# A minibinder against an Lrp family regulator from Sphingomonas

The starting design is an 82-residue minibinder that lays two helices against a DNA-binding Lrp family transcriptional regulator from Sphingomonas. The target sequence used here may represent a single domain of that protein.

Target sequence: MAQERDKSARALDGFDRAILRLVQADNKMPQRRIGEAVNLSAAAVQRRIAAMEAAGVIARNVAIVDPDAVPLTITSIVEVQLINEHAPTVELARRMFLDTPEVQQCYYVTGGVSFMLVIVTSDMRAYSALTRKLFAEKAFIASYRSLIALDRVKADTSIIIP

Starting design: SNKTREERKERLLEELFDLAPEYYELFKKVPKEKEEARAKARALYLEMAAYFARLQETGDEEAYREAKRKIEEAKRVVREAL

A model of the two together, with the target as the first chain:
């Protein structure tokens, strides 16, 4: 629909891109300070941010929580192999992973495995219990392999703004 | 038999779980200013977790021995930092 025109209907300009770099780094930065940095009035900044939110260019405004502070001490990258790649099997797995809060990220991938997950849990006992529930107890999971992260060197949702 | 191997694996996993509470209690007492000791202990604990995962997935008893070495070393680092 025309009212559902995607983000490409309004090309991002250099001011929009500069604003995005700032708000992605600090979403609490006052619009006046943003304006000083990008050479716009606070009102112009506000209008551009509102337009980008309405268009879905800014998808969400959320806090980033440090897992260590909670704490969630285990981060695991998990390779998952399904028993087959038939649509019903894939849909069962997709739904299960979508509904599992400890699965922070879930990708249906190429390259010889079915899914790659990022799982975050409070400790090793919680991780062990979760993997039994998600994998060992599920007939549609053929195998899985845990790669325990020794350090979260860079785990960020930020993207480059060309 | 598979049943005996599985029972042995589960026993080894529980032994490792039983070692973790002491580590956590000691780690909580380490002053936050001792950043190097805290980082070293945490790294050793995570290496233990990697060996634990290998034991759980494959039944590899050498992974049990490695995990045990890592958690005992992590506890020693924490005790020395207190």
């Amino acid at each position: 629909m025309a009212q559902e025109r995607d983000k490409s209907a309004r090309a991002l300009d250099g001011f929009d891109r500069a604003i995005l770099r700032l708000v992605q780094a600090d979403n609490k930065m006052p619009q006046r300070r943003i304006g000083e940095a990008v050479n716009l009035s606070a009102a112009a900044v506000q209008r551009r941010i509102a337009a980008m939110e309405a268009a879905g260019v800014i998808a969400r405004n959320v806090a980033i929580v440090d897992p260590d502070a909670v704490p969630l001490t285990i981060t695991s990258i998990v390779e998952v192999q399904l028993i087959n790649e038939h649509a019903p099997t894939v849909e069962l797995a997709r739904r299960m992973f979508l509904d599992t809060p400890e699965v922070q990220q879930c990708y249906y991938v190429t390259g010889g495995v079915s899914f790659m997950l990022v799982i975050v849990t409070s400790d090793m006992r919680a991780y062990s219990a979760l993997t039994r529930k998600l994998f060992a107890e599920k007939a549609f999971i053929a195998s899985y392999r845990s790669l325990i992260a020794l350090d979260r060197v860079k785990a960020d949702t930020s993207i480059i703004i060309p | 038999s598979n049943k005996t191997r599985e029972e042995r694996k589960e026993r080894l996993l529980e032994e490792l779980f039983d070692l973790a509470p002491e580590y956590y209690e000691l780690f909580k007492k380490v002053p936050k200013e001792k950043e190097e000791a805290r980082a070293k202990a945490r790294a050793l604990y995570l290496e233990m977790a990697a060996y634990f995962a290998r034991l759980q997935e494959t039944g590899d008893e050498e992974a049990y021995r490695e995990a045990k070495r890592k958690i005992e070393e992590a506890k020693r680092v924490v005790r020395e930092a207190l």

On the binder's first helix, E10 and E14 form salt bridges with target R132 and R125, respectively, while F17 rests against target M124, R125 and S128. On the second helix, binder A49 and F52 also meet target M124, and Q56 hydrogen-bonds to target S128 and T131. Elsewhere along that helix, R42 pairs with target D68, L46 and E47 lie against target L150, A50 touches target I148, and E57 reaches the target strand from Y144 to S146.

Every structure and every effect on binding described here comes from computation, not experiment. Each design makes one mutation in the template, meaning the best design so far, and is compared with it.

## Around the target helix at M124

The first design changes E to V at position 10, where the binder's glutamate pairs with target R132. This variant is predicted to leave the binder less able to bind, and it is set aside. No reliable placement on the target emerges, so the valine's contacts are unknown. A plausible cause is that a short, uncharged side chain cannot replace the salt bridge.

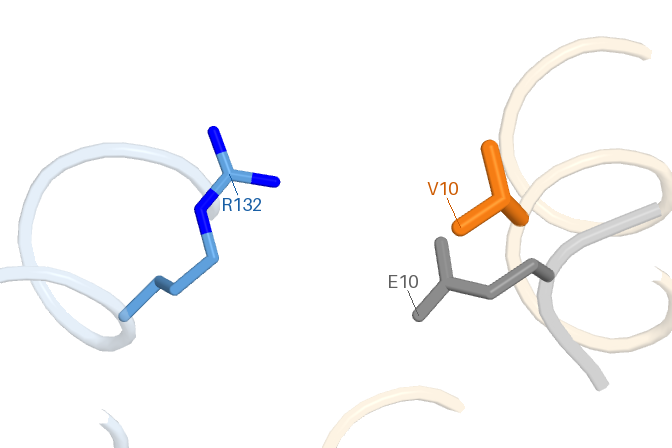
E to V at position 10 beside target R132, with the old side chain in gray, the new one in orange and the target's residues in blue. Dashes in these pictures mark polar contacts in a single prediction; the text goes by what most predictions agree on, which may be fewer bonds.

The next mutation is A to Y at position 53, where alanine only grazes target M124, S146 and I148. The predicted effect on binding is essentially none, and the template keeps A53. The tyrosine hydrogen-bonds to the backbone of target M124 and lies against target Y127, S128 and I148. However, binder E10 loses its salt bridge, and binder F52 and Q56 lose their packing against target S128, so the gains and losses may cancel.

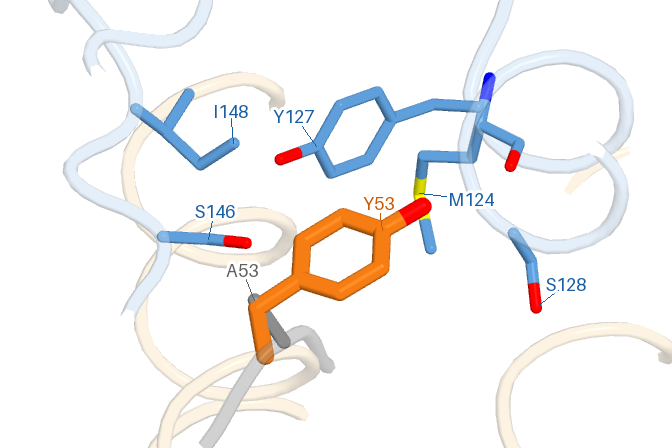
A to Y at position 53, with target M124, Y127, S128, S146 and I148.

On the first helix, Y to K at position 24 replaces a ring that makes only glancing contact with target D123 and M124. The binder bearing this lysine far outperforms the template in predicted binding and becomes the new template. K24 settles against L72 in a target loop, and other binder residues join it: Y23 meets target L72, F27 meets target P71, and Y45 hydrogen-bonds to the backbone of target L72. Binder E57 gives up some packing on the strand. Exchanging a rigid ring for a flexible chain probably lets the binder close onto the loop.

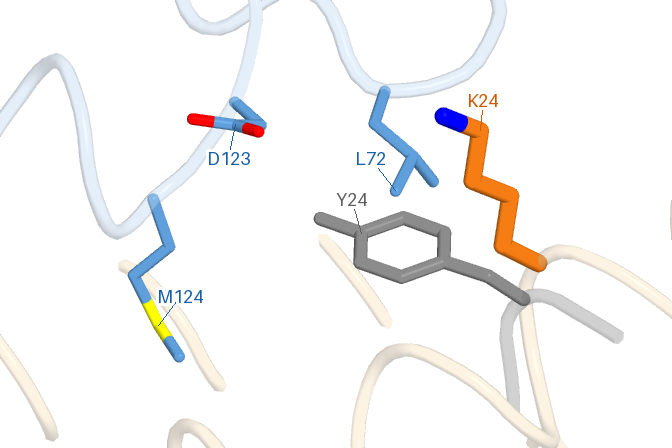
Y to K at position 24, with target L72, D123 and M124.

With K24 in place, the next design changes F to Q at position 17, where the ring covers target M124, R125 and S128. Carrying glutamine, the binder is expected to bind worse than the template, which is retained. Q17 reaches only target M124, and the salt bridge from binder E14 to target R125 disappears. A polar amide seems a poor substitute for a hydrocarbon surface on this patch.

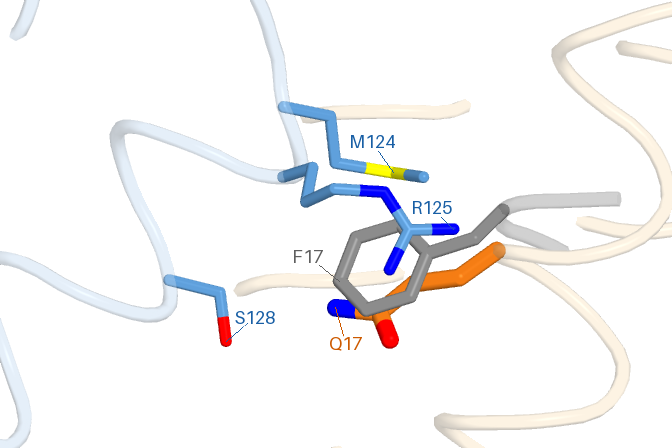
F to Q at position 17, with target M124, R125 and S128.

## Between the L72 loop and the target helix

Binder Y45 lies against target L72 and I74, besides bonding to the L72 backbone. The mutation here is Y to I at position 45. In short, it pushes predicted binding sharply downward, and the tyrosine stays. The modelled complex is too uncertain to show new contacts. Isoleucine is hydrophobic but has neither the reach of the ring nor its hydroxyl, and either loss could matter.

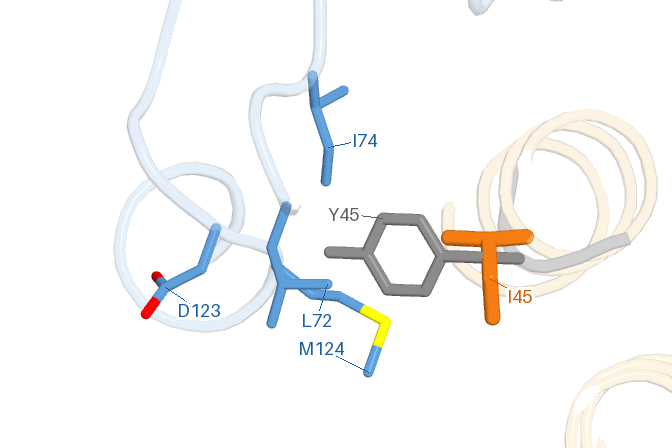
Y to I at position 45, overlaid on the template's pose, with target L72, I74, D123 and M124.

Another design changes F to R at position 17, again removing the ring from target M124, R125 and S128. This variant is predicted to leave the binder far less able to bind and is not kept. The arginine touches target R125 and hydrogen-bonds to target S128, but it brings positive charge close to target R125 and R132. Binder E14 loses its salt bridge, although binder K24 gains one with target D123. Repulsion probably explains why arginine costs more than glutamine.

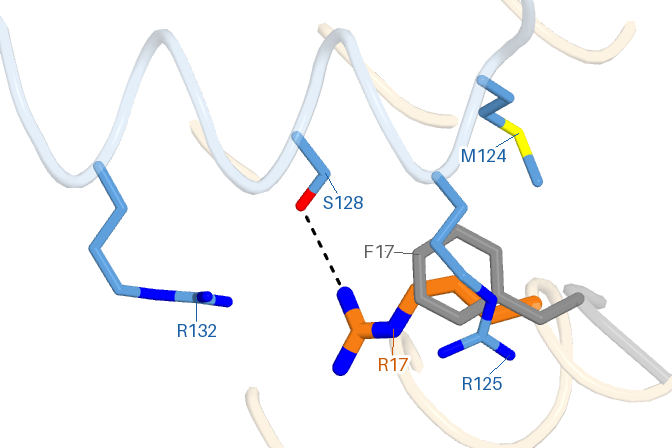
F to R at position 17, with target M124, R125, S128 and R132.

Next comes Y to V at position 45, replacing the tyrosine that engages target L72 and I74. The predicted direction for binding is steeply downward, so the template is unchanged. As with isoleucine, the binder cannot be placed with confidence. Both substitutes are short and branched near the backbone, and together they suggest that hydrophobic character alone is not enough here.

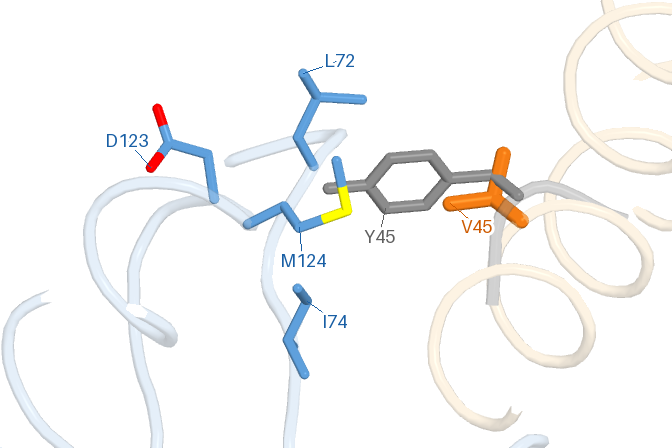
Y to V at position 45, overlaid on the template's pose, with target L72, I74, D123 and M124.

The mutation F to S at position 27 alters a side chain that rests on target P71. The binder bearing serine underperforms the template in the prediction, and F27 remains. S27 finds no lasting partner. Binder Y23 and K24 also leave target L72, and binder Y45 loses its backbone hydrogen bond, though binder A49 and E57 gain some packing elsewhere. Aromatic rings stack well on proline, and this one may steady the whole group of loop contacts.

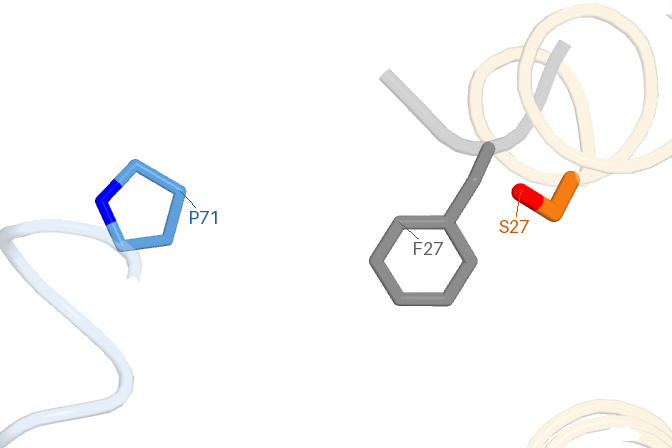
F to S at position 27, with target P71.

One residue along, K to L at position 28 replaces a lysine that has no consistent contact with the target. Carrying leucine, the binder is expected to bind much like the template, which keeps K28. L28 reaches target P71, but the added contact may be largely redundant, since binder F27 already lies against that proline.

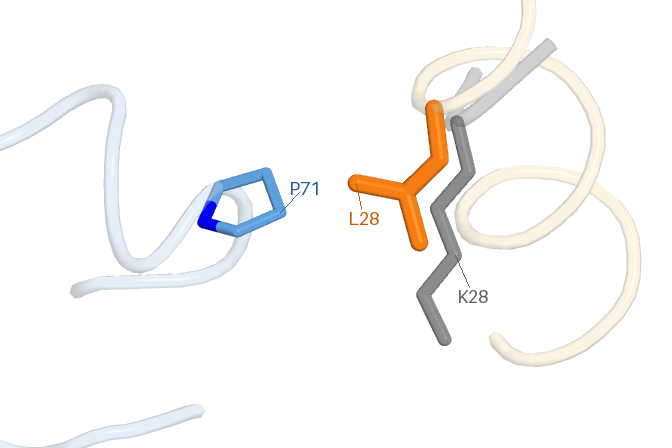
K to L at position 28, with target P71.

## Along the binder's second helix

The next design changes Q to K at position 56, where glutamine lies against target S128 and hydrogen-bonds to both S128 and T131. Put simply, this drives computed binding far downward, and the mutation is dropped. Lysine preserves the contacts with target S128 but sits near the like charge of target R132, which loses its salt bridge to binder E10. Binder Y23 and K24 come away from target L72, with K24 pairing with target D123 instead. As at position 17, positive charge near a target arginine is the likely problem.

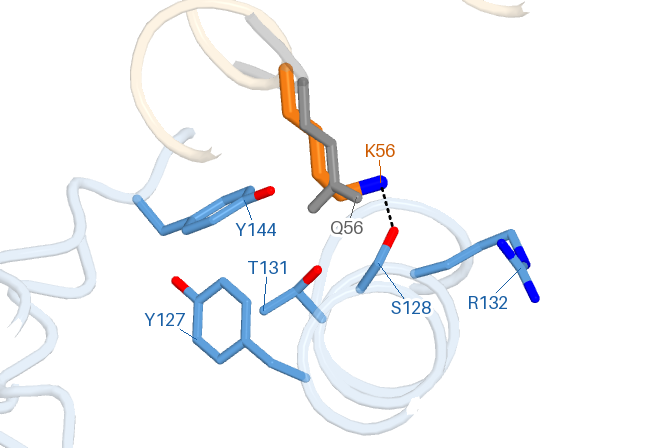
Q to K at position 56, with target Y127, S128, T131, R132 and Y144.

The mutation M to E at position 48 replaces a binder methionine that nestles against target M124. This variant is predicted to leave the binder much less able to bind, so M48 is retained. There is no dependable bound arrangement to inspect. Glutamate would presumably have to shed water beside a nonpolar side chain that offers its charge nothing in return.

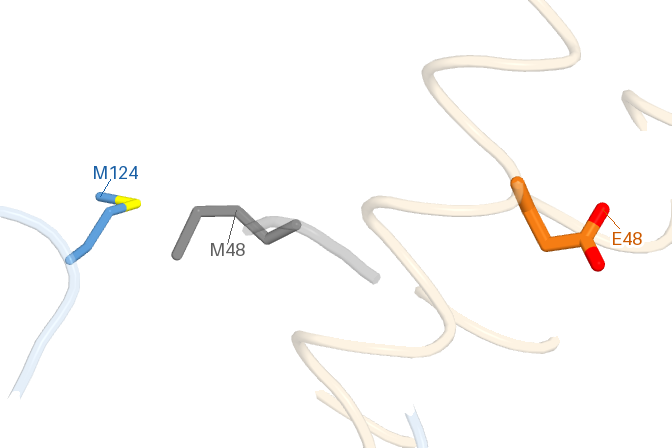
M to E at position 48, overlaid on the template's pose, with target M124.

Binder E57 touches target Y144 and hydrogen-bonds to the backbone and side chain of target S146. For E to T at position 57, predicted binding moves neither up nor down, and the template keeps glutamate. Threonine merely brushes target Y144, and binder A53 loses contact with target I148. The glutamate's hydrogen bonds appear to contribute little on balance, perhaps because water can satisfy the same groups.

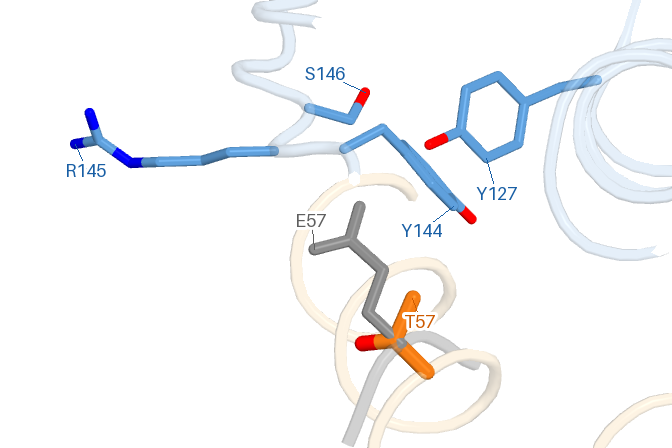
E to T at position 57, with target Y127, Y144, R145 and S146.

## Across the face from P71 to Y144

Back on the first helix, P to S at position 21 changes a binder residue with no stable target contact. The binder bearing serine falls far short of the template in predicted binding and is discarded. Its position on the target is uncertain, and the contacts do not explain the loss.

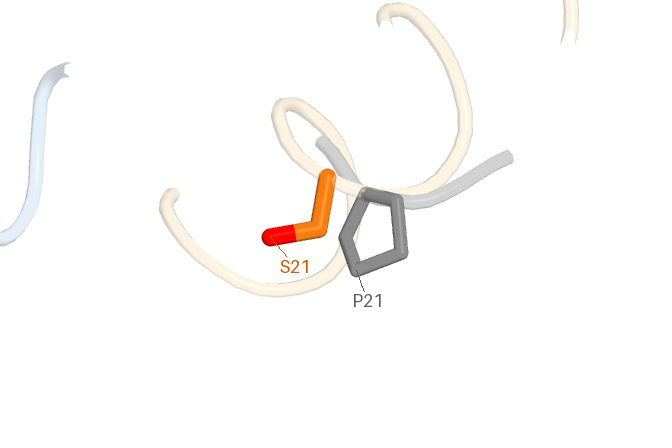
P to S at position 21, overlaid on the template's pose, with no target residue near enough to draw.

The following design changes K to F at position 24, where lysine lies along target L72. Carrying phenylalanine, the binder is expected to bind far worse than the template, so K24 stays. The model gives no trustworthy view of the new contacts. Since both tyrosine and phenylalanine trail lysine by a wide margin, the difficulty may be the bulk of an aromatic ring, the absence of positive charge near target D123, or both.

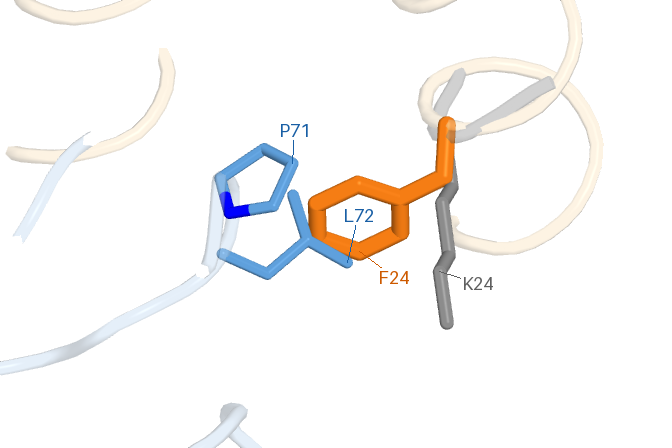
K to F at position 24, overlaid on the template's pose, with target P71 and L72.

The mutation P to D at position 21 again replaces the proline that lacks a steady partner on the target. In short, it pushes predicted binding upward, and this design becomes the template. D21 forms a salt bridge with target R125, while binder E47 loses contact with target L150. The new charge pair, which serine cannot supply, is the likely benefit. Proline itself is evidently not required, and one unfavorable substitution need not rule out a position.

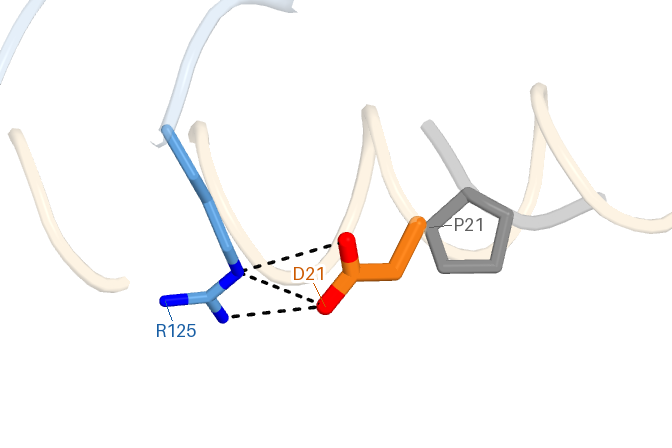
P to D at position 21, with target R125.

With K24 and D21 in the template, F to L at position 17 replaces the ring lying on target M124, R125 and S128. This variant is predicted to leave the binder better able to bind, and it is adopted as the template. Leucine keeps the same partners. Nearby, binder D18 gains a salt bridge with target R125, and binder A20 and Y45 close onto target M124. Binder A49 and A53 lose some packing, and binder Q56 loses its hydrogen bond to target S128. Unlike glutamine or arginine, leucine keeps the site nonpolar, and being smaller than phenylalanine it may let its neighbors approach more closely.

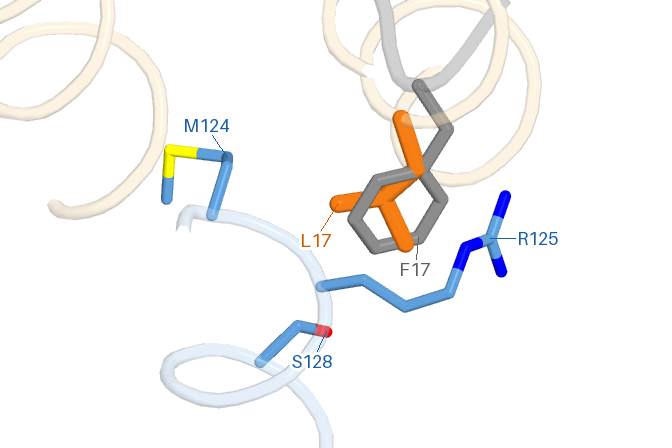
F to L at position 17, with target M124, R125 and S128.

In this template, binder Q56 hydrogen-bonds to target T131 and Y144. For Q to L at position 56, the predicted change in binding is negligible, and glutamine is kept. Leucine makes only faint contact with those residues. The hydrogen bonds thus seem dispensable, which supports the inference that lysine's penalty here comes from its charge.

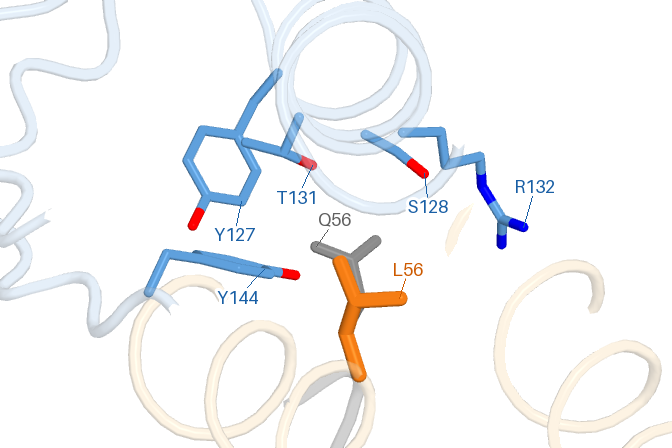
Q to L at position 56, with target Y127, S128, T131, R132 and Y144.

## The interface as a whole

The best design of the series combines Y to K at position 24, P to D at position 21 and F to L at position 17. It is predicted to bind far better than the starting design, and its interface is modelled with confidence.

Final design: SNKTREERKERLLEELLDLADEYKELFKKVPKEKEEARAKARALYLEMAAYFARLQETGDEEAYREAKRKIEEAKRVVREAL

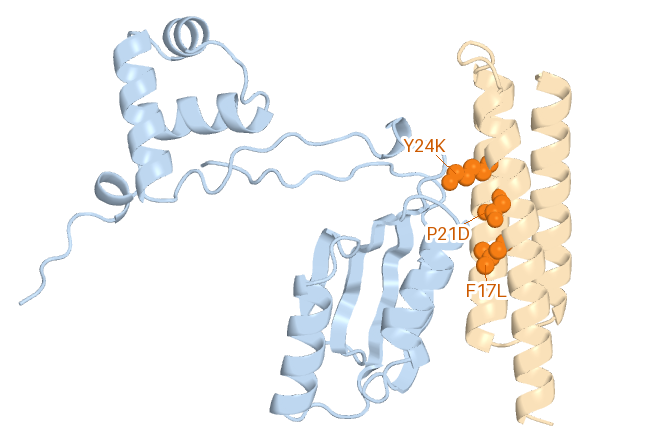
The final complex, with the target in pale blue, the binder in pale orange and the side chains that differ from the start as orange spheres.

The predictions favor a nonpolar center around target M124, with leucine at binder position 17 and methionine at 48, flanked by binder A20, A49 and F52. Beside it they favor acidic side chains: binder E14, D18 and D21 around target R125, and binder E10 opposite target R132. At the target's P71 and L72 loop, they favor an aromatic ring at binder position 27, tyrosine at 45 and lysine at 24, which in the final model both lies against target L72 and pairs with target D123.

The substitutions to avoid, by the same predictions, are positive charges at binder positions 17 and 56, polar or charged groups at 17 and 48, aromatic rings at 24, short branched side chains at 10 and 45, and serine at 21 or 27. Extra contacts from positions 28 and 53 bring no clear predicted gain, and the hydrogen bonds from 56 and 57 appear to matter less than the nonpolar center, its acidic border and the hold on the loop.